The target is ribosomal RNA small subunit methyltransferase G from Helicobacter: MLPEVCYKHFTIFGDELLKWNKIHNLTGASSIESVMENIFDSLYPLRFIDDFTSCMDIGSGGGFPAIPLAIAKPQSHFILIEPRNKRSCFLQNIIIQLELNNVQVRPIRIQDVPIAEVNNLDLITSRALMDAKELISLSRKFLKSEGYFLLYKGTRFRQETPSMSIEECFTRENRIYYYKHSRDL

The starting design is a 93-residue minibinder: MIEKLKQLAEELAKRIGYEDPLIKRLLKLVSELEEALNEKDWQKAKTTARQTIDTLFEIGDVAKQKNKNDILSALAVVANIHHNTRIEIKKQQ

Predicted structure:
Amino acid sequence: MLPEVCYKHFTIFGDELLKWNKIHNLTGASSIESVMENIFDSLYPLRFIDDFTSCMDIGSGGGFPAIPLAIAKPQSHFILIEPRNKRSCFLQNIIIQLELNNVQVRPIRIQDVPIAEVNNLDLITSRALMDAKELISLSRKFLKSEGYFLLYKGTRFRQETPSMSIEECFTRENRIYYYKHSRDL
Amino acid sequence: MIEKLKQLAEELAKRIGYEDPLIKRLLKLVSELEEALNEKDWQKAKTTARQTIDTLFEIGDVAKQKNKNDILSALAVVANIHHNTRIEIKKQQ
């Protein structure tokens, strides 16, 4: 994939998200500046995560972090789990417009994902508001034993998971990136 | 891909300034990355690509909005290079 095409893909994604968000309230972002910051936030873990070839994103919403990651990593495959119709329709539209052959959207709940169809993943991502302990419990079975969770959390994450070590997280401003090997959980 | 990364880094240098310490680091890292790729030193290429990603994020944290699109493009190119070094390392064991 050419970098110029990747640049246009980020712009197209942002413009479409803002357009759809005016009608469907897909995210809290209301400006291109906010969308751009969410794209940088989505990509920030590239500074510290291991490379991966398969990823499931849970509660994909308006596409963060999965769509920016899929644009930047065209040789990695992404399964987006998003049960809400307007959100999954938006994601399908983006996949078609950007010709993202490495992304599929499943309009189902995480509880309904069949293990026979989705397993042995390298990475599970989420920026959803679901409690981290609950998300891990529901989705750990889809990961390789050597796989990782990458959860995008706010500053209240410590209140949700008091046993978490500060040294096990990466931070940027108000974001906590919880990056944890499945075996350590 | 390395040629595109060199082009994007040069465009950033022209707009931000060649004397900027982060730009100097970026240009040095891109040159070191090219050298590692040419020598097929995949471990060095992997490490250097990661350092290039770090530097691009540092530039992005202070960059004006007009420069952020080129930074995103450069990040995508480096991430792809980093992925390919992992493939090459696996071929060697």

The site is mostly helical. Target residues Tyr7, Phe10, Met36, Ile39, Phe40, Leu43 and Tyr44 form a largely hydrophobic surface, with charged Glu37, Arg47, Asp51 and Arg172 nearby. The binder meets it mainly with helices 3 and 4. Every structure and binding effect described here is a computational prediction, not a measurement.

The first step mutates asparagine 69 to leucine in binder helix 4, and the result is predicted to bind more tightly. Asn69 lies against target Tyr7 and hydrogen bonds to it. Leucine gives up that bond but touches both Tyr7 and target Met36, suggesting that nonpolar contact is worth more here. This becomes the running best.

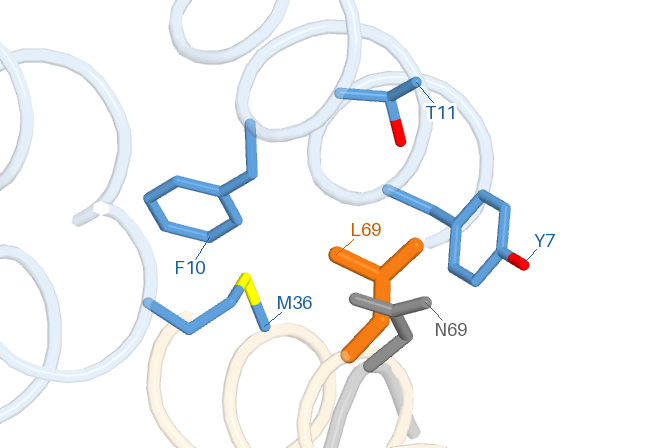
Asparagine 69 to leucine, with the old side chain gray, the new one orange, and target Tyr7, Phe10, Thr11 and Met36 blue. These views use one predicted model apiece and draw its polar contacts as dashes; a bond that most other predictions lack is treated as absent in the text.

Changing lysine 4 to glutamate in helix 1 leaves predicted binding about the same. Both side chains touch target Pro3, and glutamate also reaches Leu2. Neither forms a salt bridge, which may be why reversing the charge matters so little. The running best keeps lysine.

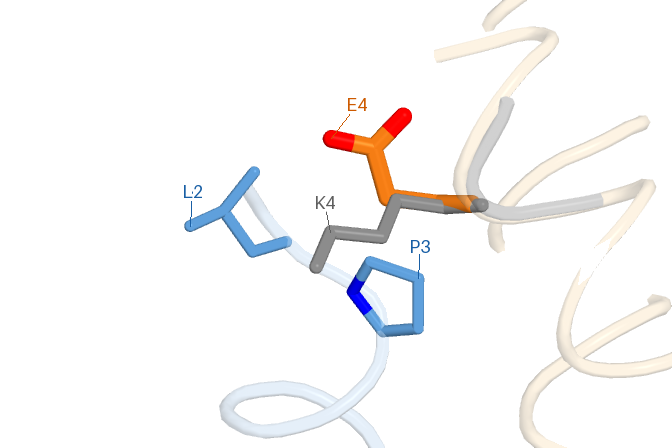
Lysine 4 to glutamate, beside target Leu2 and Pro3.

With lysine 68 to tryptophan in helix 4, the design is predicted to bind more weakly. Lys68 forms a salt bridge with target Glu37 and rests against Phe40. Tryptophan touches both and adds target Met36, but the salt bridge goes, as does binder Ile71's contact with Phe40. The larger surface apparently does not repay those losses, and the mutation is dropped.

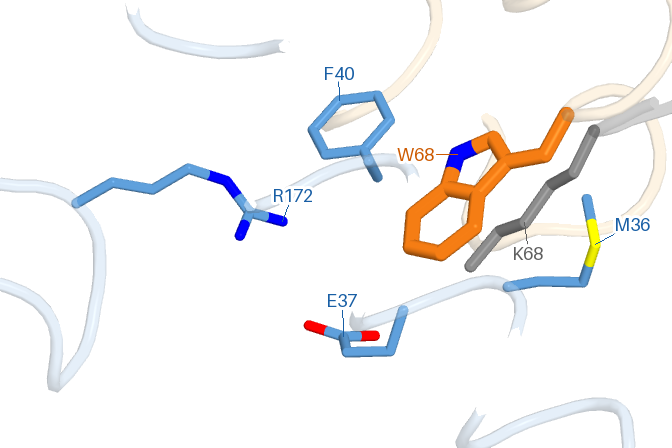
Lysine 68 to tryptophan, with target Met36, Glu37, Phe40 and Arg172.

Next is phenylalanine 57 to leucine in helix 3, which the model makes far less likely to bind. The phenyl ring contacts target Phe40, Leu43, Tyr44 and Arg47. Leucine no longer reaches Leu43, and binder Lys68 and Ile71 lose touch with Phe40. Hydrophobicity alone seems insufficient without the ring's reach and flat shape, so Phe57 stays.

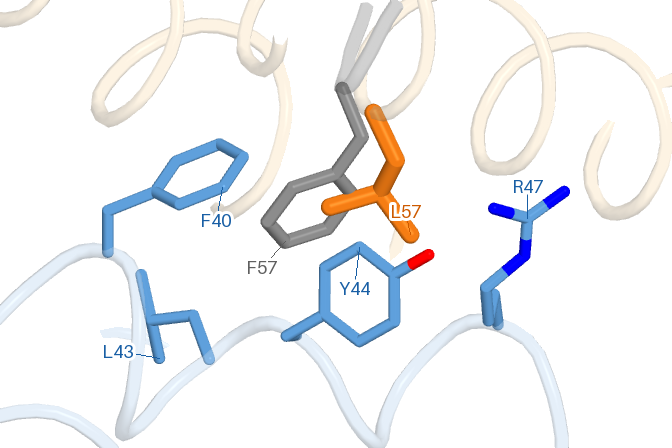
Phenylalanine 57 to leucine, among target Phe40, Leu43, Tyr44 and Arg47.

Mutating phenylalanine 57 to threonine gives a design predicted to bind far more weakly than the running best. The small, polar side chain makes no lasting target contact, and the binder shifts position. It probably leaves the ring's hydrophobic seat unfilled, and it is not kept.

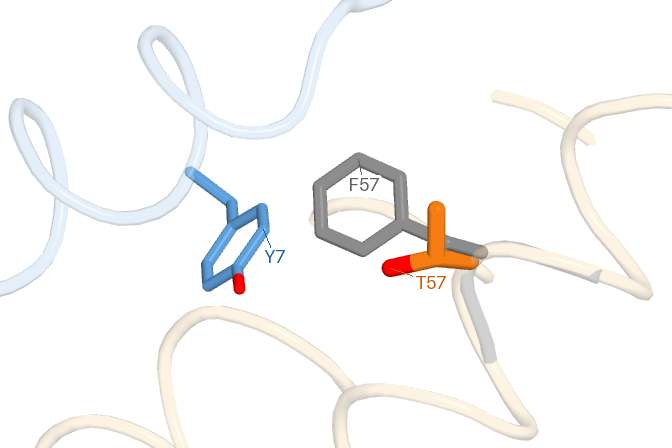
Phenylalanine 57 to threonine, with the old binder overlaid on the new pose and target Tyr7 drawn.

For phenylalanine 57 to tyrosine, the prediction is weaker binding. Only a hydroxyl is added, yet the binder moves, and of the ring's target partners only Arg47 remains. A plausible reading is that this spot has little room for an extra polar group. The running best is unchanged.

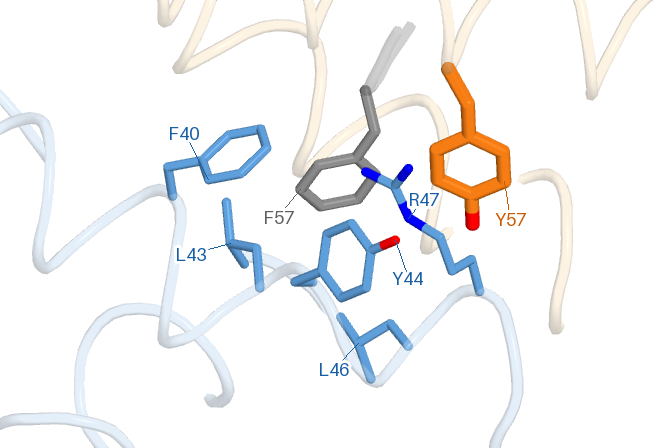
Phenylalanine 57 to tyrosine, with target Phe40, Leu43, Tyr44, Leu46 and Arg47.

Taking arginine 86 to alanine, late in helix 4, makes the design more likely to bind, by the model. In the running best, Arg86 touches target Asp51 without the salt bridge seen in the starting design. Alanine also touches Asp51, so the contacts do not explain the gain. Perhaps a long, flexible side chain costs more to hold there than it returns. Ala86 joins Leu69 in the running best.

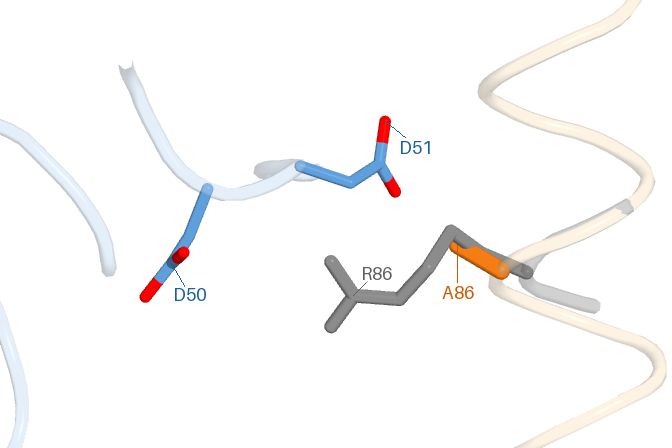
Arginine 86 to alanine, beside target Asp50 and Asp51.

On that background, the lysine 4 to tryptophan variant is predicted to bind far more weakly. Tryptophan touches target Pro3 just as lysine does, and no contact is lost elsewhere. Its bulk may be hard to accommodate, but the contacts offer no clear cause. Lysine stays.

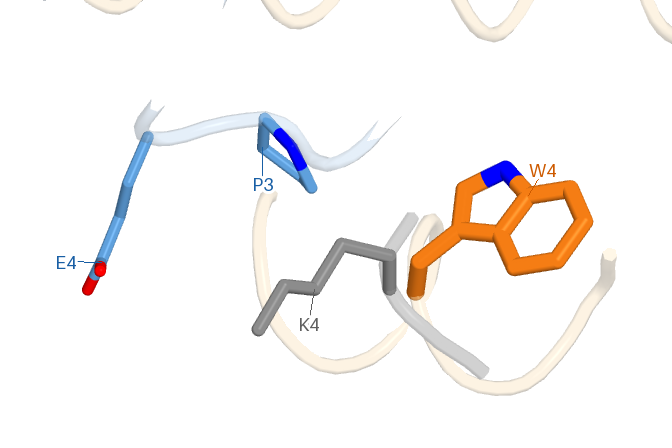
Lysine 4 to tryptophan, near target Pro3 and Glu4.

The next step, glycine 60 to isoleucine in helix 3, leaves the design much less likely to bind, by the model. Gly60 only grazes target Phe40. Isoleucine makes fuller contact, but the binder is displaced: its Arg50 loses close contact with target Arg47 and Phe48, and its Ile53 leaves target Leu46. The branched side chain probably acts as a wedge where glycine lets the helix sit close. Glycine is retained.

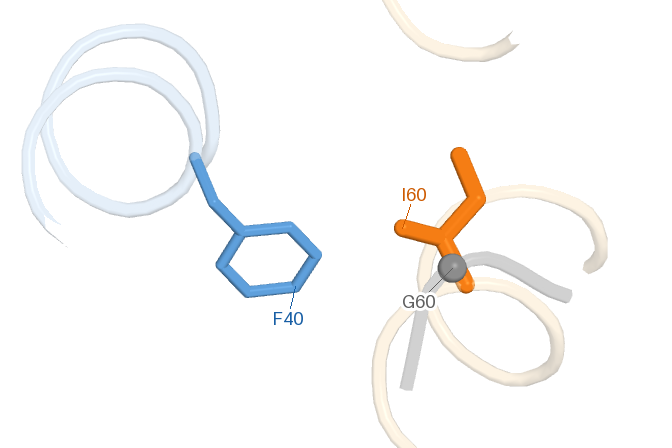
Glycine 60 to isoleucine, next to target Phe40.

Changing leucine 72 to phenylalanine in helix 4 greatly weakens predicted binding. Leu72 sits among target Phe10, Met36, Ile39 and Phe40. The ring keeps the last three but loses Phe10, and the binder settles differently. This hollow appears to suit leucine's shape better than a larger, rigid ring, so the mutation is set aside.

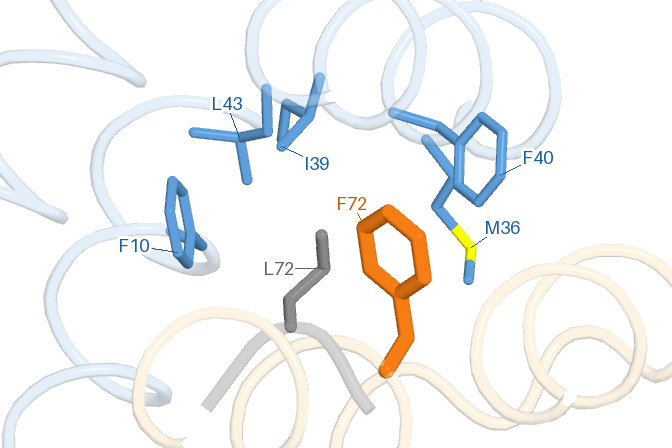
Leucine 72 to phenylalanine, among target Phe10, Met36, Ile39, Phe40 and Leu43.

With asparagine 80 to histidine, also in helix 4, the design is about as likely to bind, by the model. Either residue only brushes target Met1, Ala72, Pro74 and Gln75. Nearby, the hydrogen bond to target Asp51 passes from binder His83 to His82, which looks like an even trade. Asn80 remains.

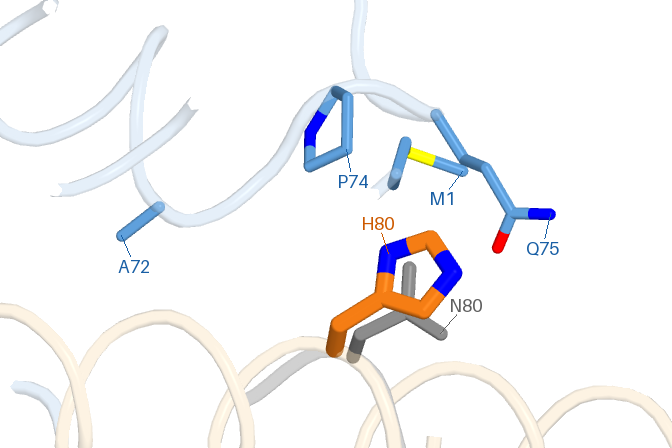
Asparagine 80 to histidine, near target Met1, Ala72, Pro74 and Gln75.

One helical turn back, valine 77 to tryptophan makes no appreciable difference to predicted binding. Despite its size, tryptophan has the same target partner as valine, Pro3. Binder Asn80 picks up contact with target Pro74 and a hydrogen bond to Gln75, without evident benefit. The running best keeps valine.

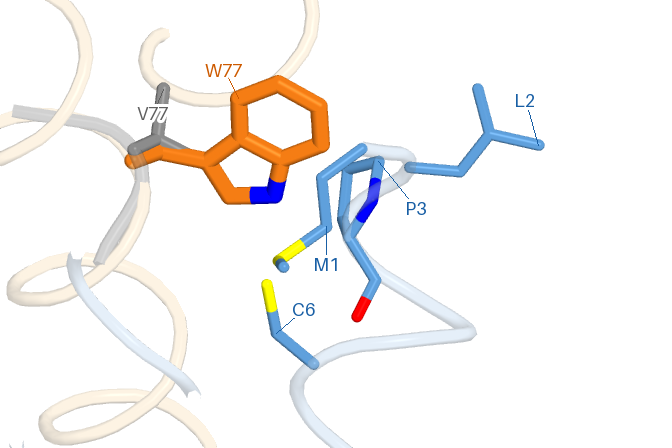
Valine 77 to tryptophan, with target Met1, Leu2, Pro3 and Cys6.

The lysine 4 to alanine variant is predicted to bind about as tightly as the running best and is not carried forward. A methyl group is enough to keep the contact with target Pro3. Taken with glutamate and tryptophan, this suggests that the position needs neither lysine's charge nor its length, though it may have a size limit.

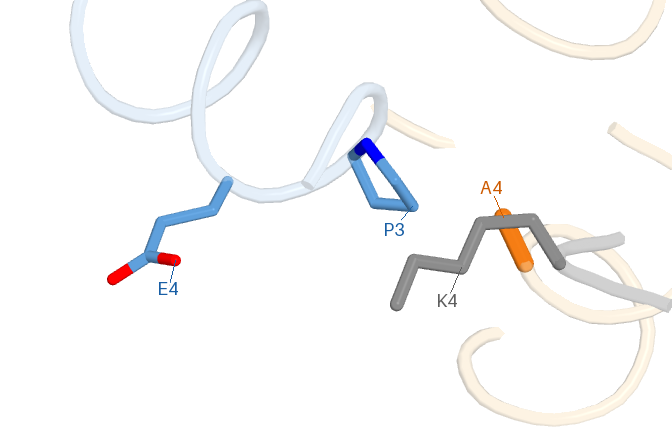
Lysine 4 to alanine, beside target Pro3 and Glu4.

Mutating alanine 86 to histidine leaves predicted binding essentially level. Both touch target Asp51, whose hydrogen bond partner on the binder switches from His83 to His82. Since histidine is tolerated, the earlier gain may owe more to removing arginine than to alanine's small size. Ala86 stays.

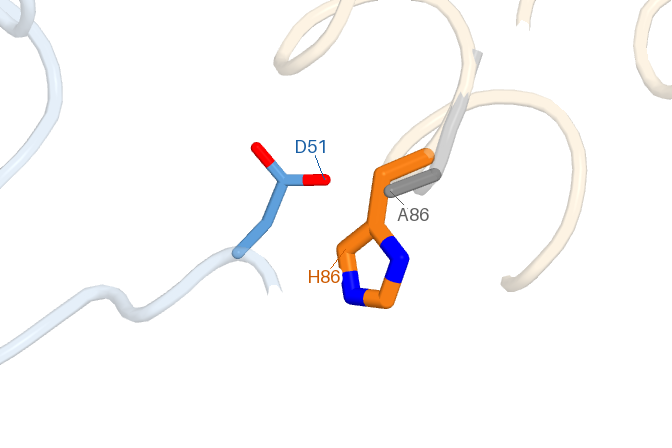
Alanine 86 to histidine, next to target Asp51.

For lysine 68 to tyrosine, the model finds binding about equally likely. Like tryptophan, tyrosine touches target Met36, Glu37 and Phe40, and binder Ile71 again loses Phe40. Tyrosine, however, replaces the salt bridge with a hydrogen bond to Glu37. Keeping a polar link there may be what separates the two rings. The running best retains lysine.

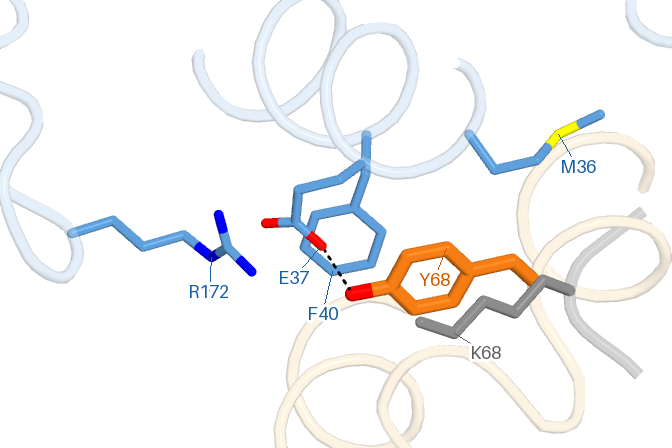
Lysine 68 to tyrosine, with target Met36, Glu37, Phe40 and Arg172.

In helix 3, aspartate 54 to serine has little effect on predicted binding. Asp54 lies against target Arg47 in a salt bridge, whereas serine offers it a hydrogen bond. A neutral polar partner seems to suffice, perhaps because water competes with the charge pair. The mutation is not adopted.

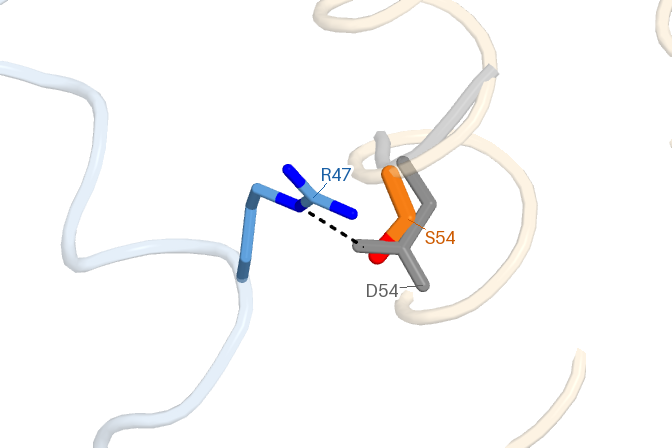
Aspartate 54 to serine, beside target Arg47.

With serine 73 to methionine in helix 4, the design is predicted to bind much as before. Serine only skims target Pro3, Cys6, Tyr7 and Phe10, while methionine rests against Tyr7. Binder Leu69 already contacts that ring, so further coverage may add little. Ser73 is kept.

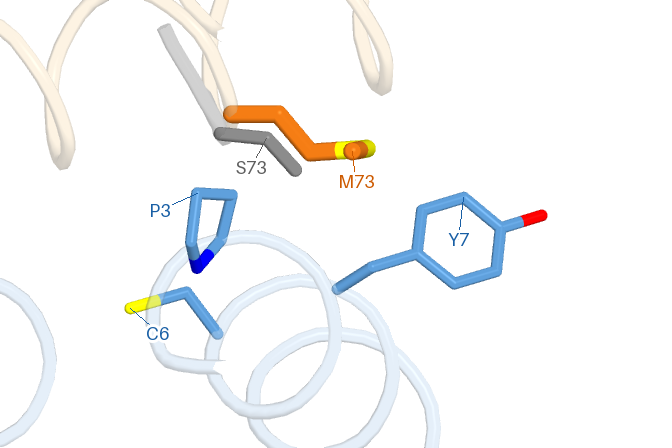
Serine 73 to methionine, near target Pro3, Cys6 and Tyr7.

The best design overall carries asparagine 69 to leucine and arginine 86 to alanine. Its interface is modelled with confidence, and it is predicted to bind far more tightly than the start.

Its sequence is: MIEKLKQLAEELAKRIGYEDPLIKRLLKLVSELEEALNEKDWQKAKTTARQTIDTLFEIGDVAKQKNKLDILSALAVVANIHHNTAIEIKKQQ

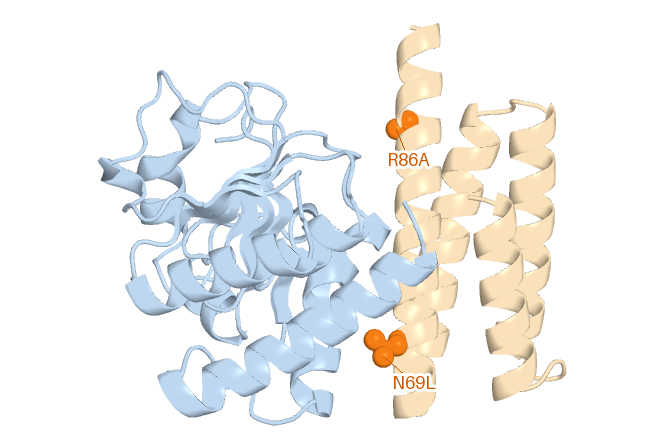
The final complex, with the target pale blue, the binder pale orange, and the mutated side chains Leu69 and Ala86 as orange spheres.

Against this target, the predictions favor closely fitted hydrophobic side chains on helices 3 and 4. That means phenylalanine at binder position 57 against target Phe40, Leu43, Tyr44 and Arg47; leucine at 72 among target Phe10, Met36, Ile39 and Phe40; and leucine at 69 across target Tyr7 and Met36. Glycine at binder position 60 appears to leave room for Phe40.

Around that core, they favor a polar link from binder position 68 to target Glu37 (lysine or tyrosine), and alanine or histidine over arginine at binder position 86. Aspartate and serine at 54 serve about equally as partners for target Arg47. Larger side chains at binder positions 73, 77 and 80 bring no predicted gain. The choices to avoid are a smaller or more polar residue at 57, added bulk at 60 or 72, and tryptophan at 4 or 68.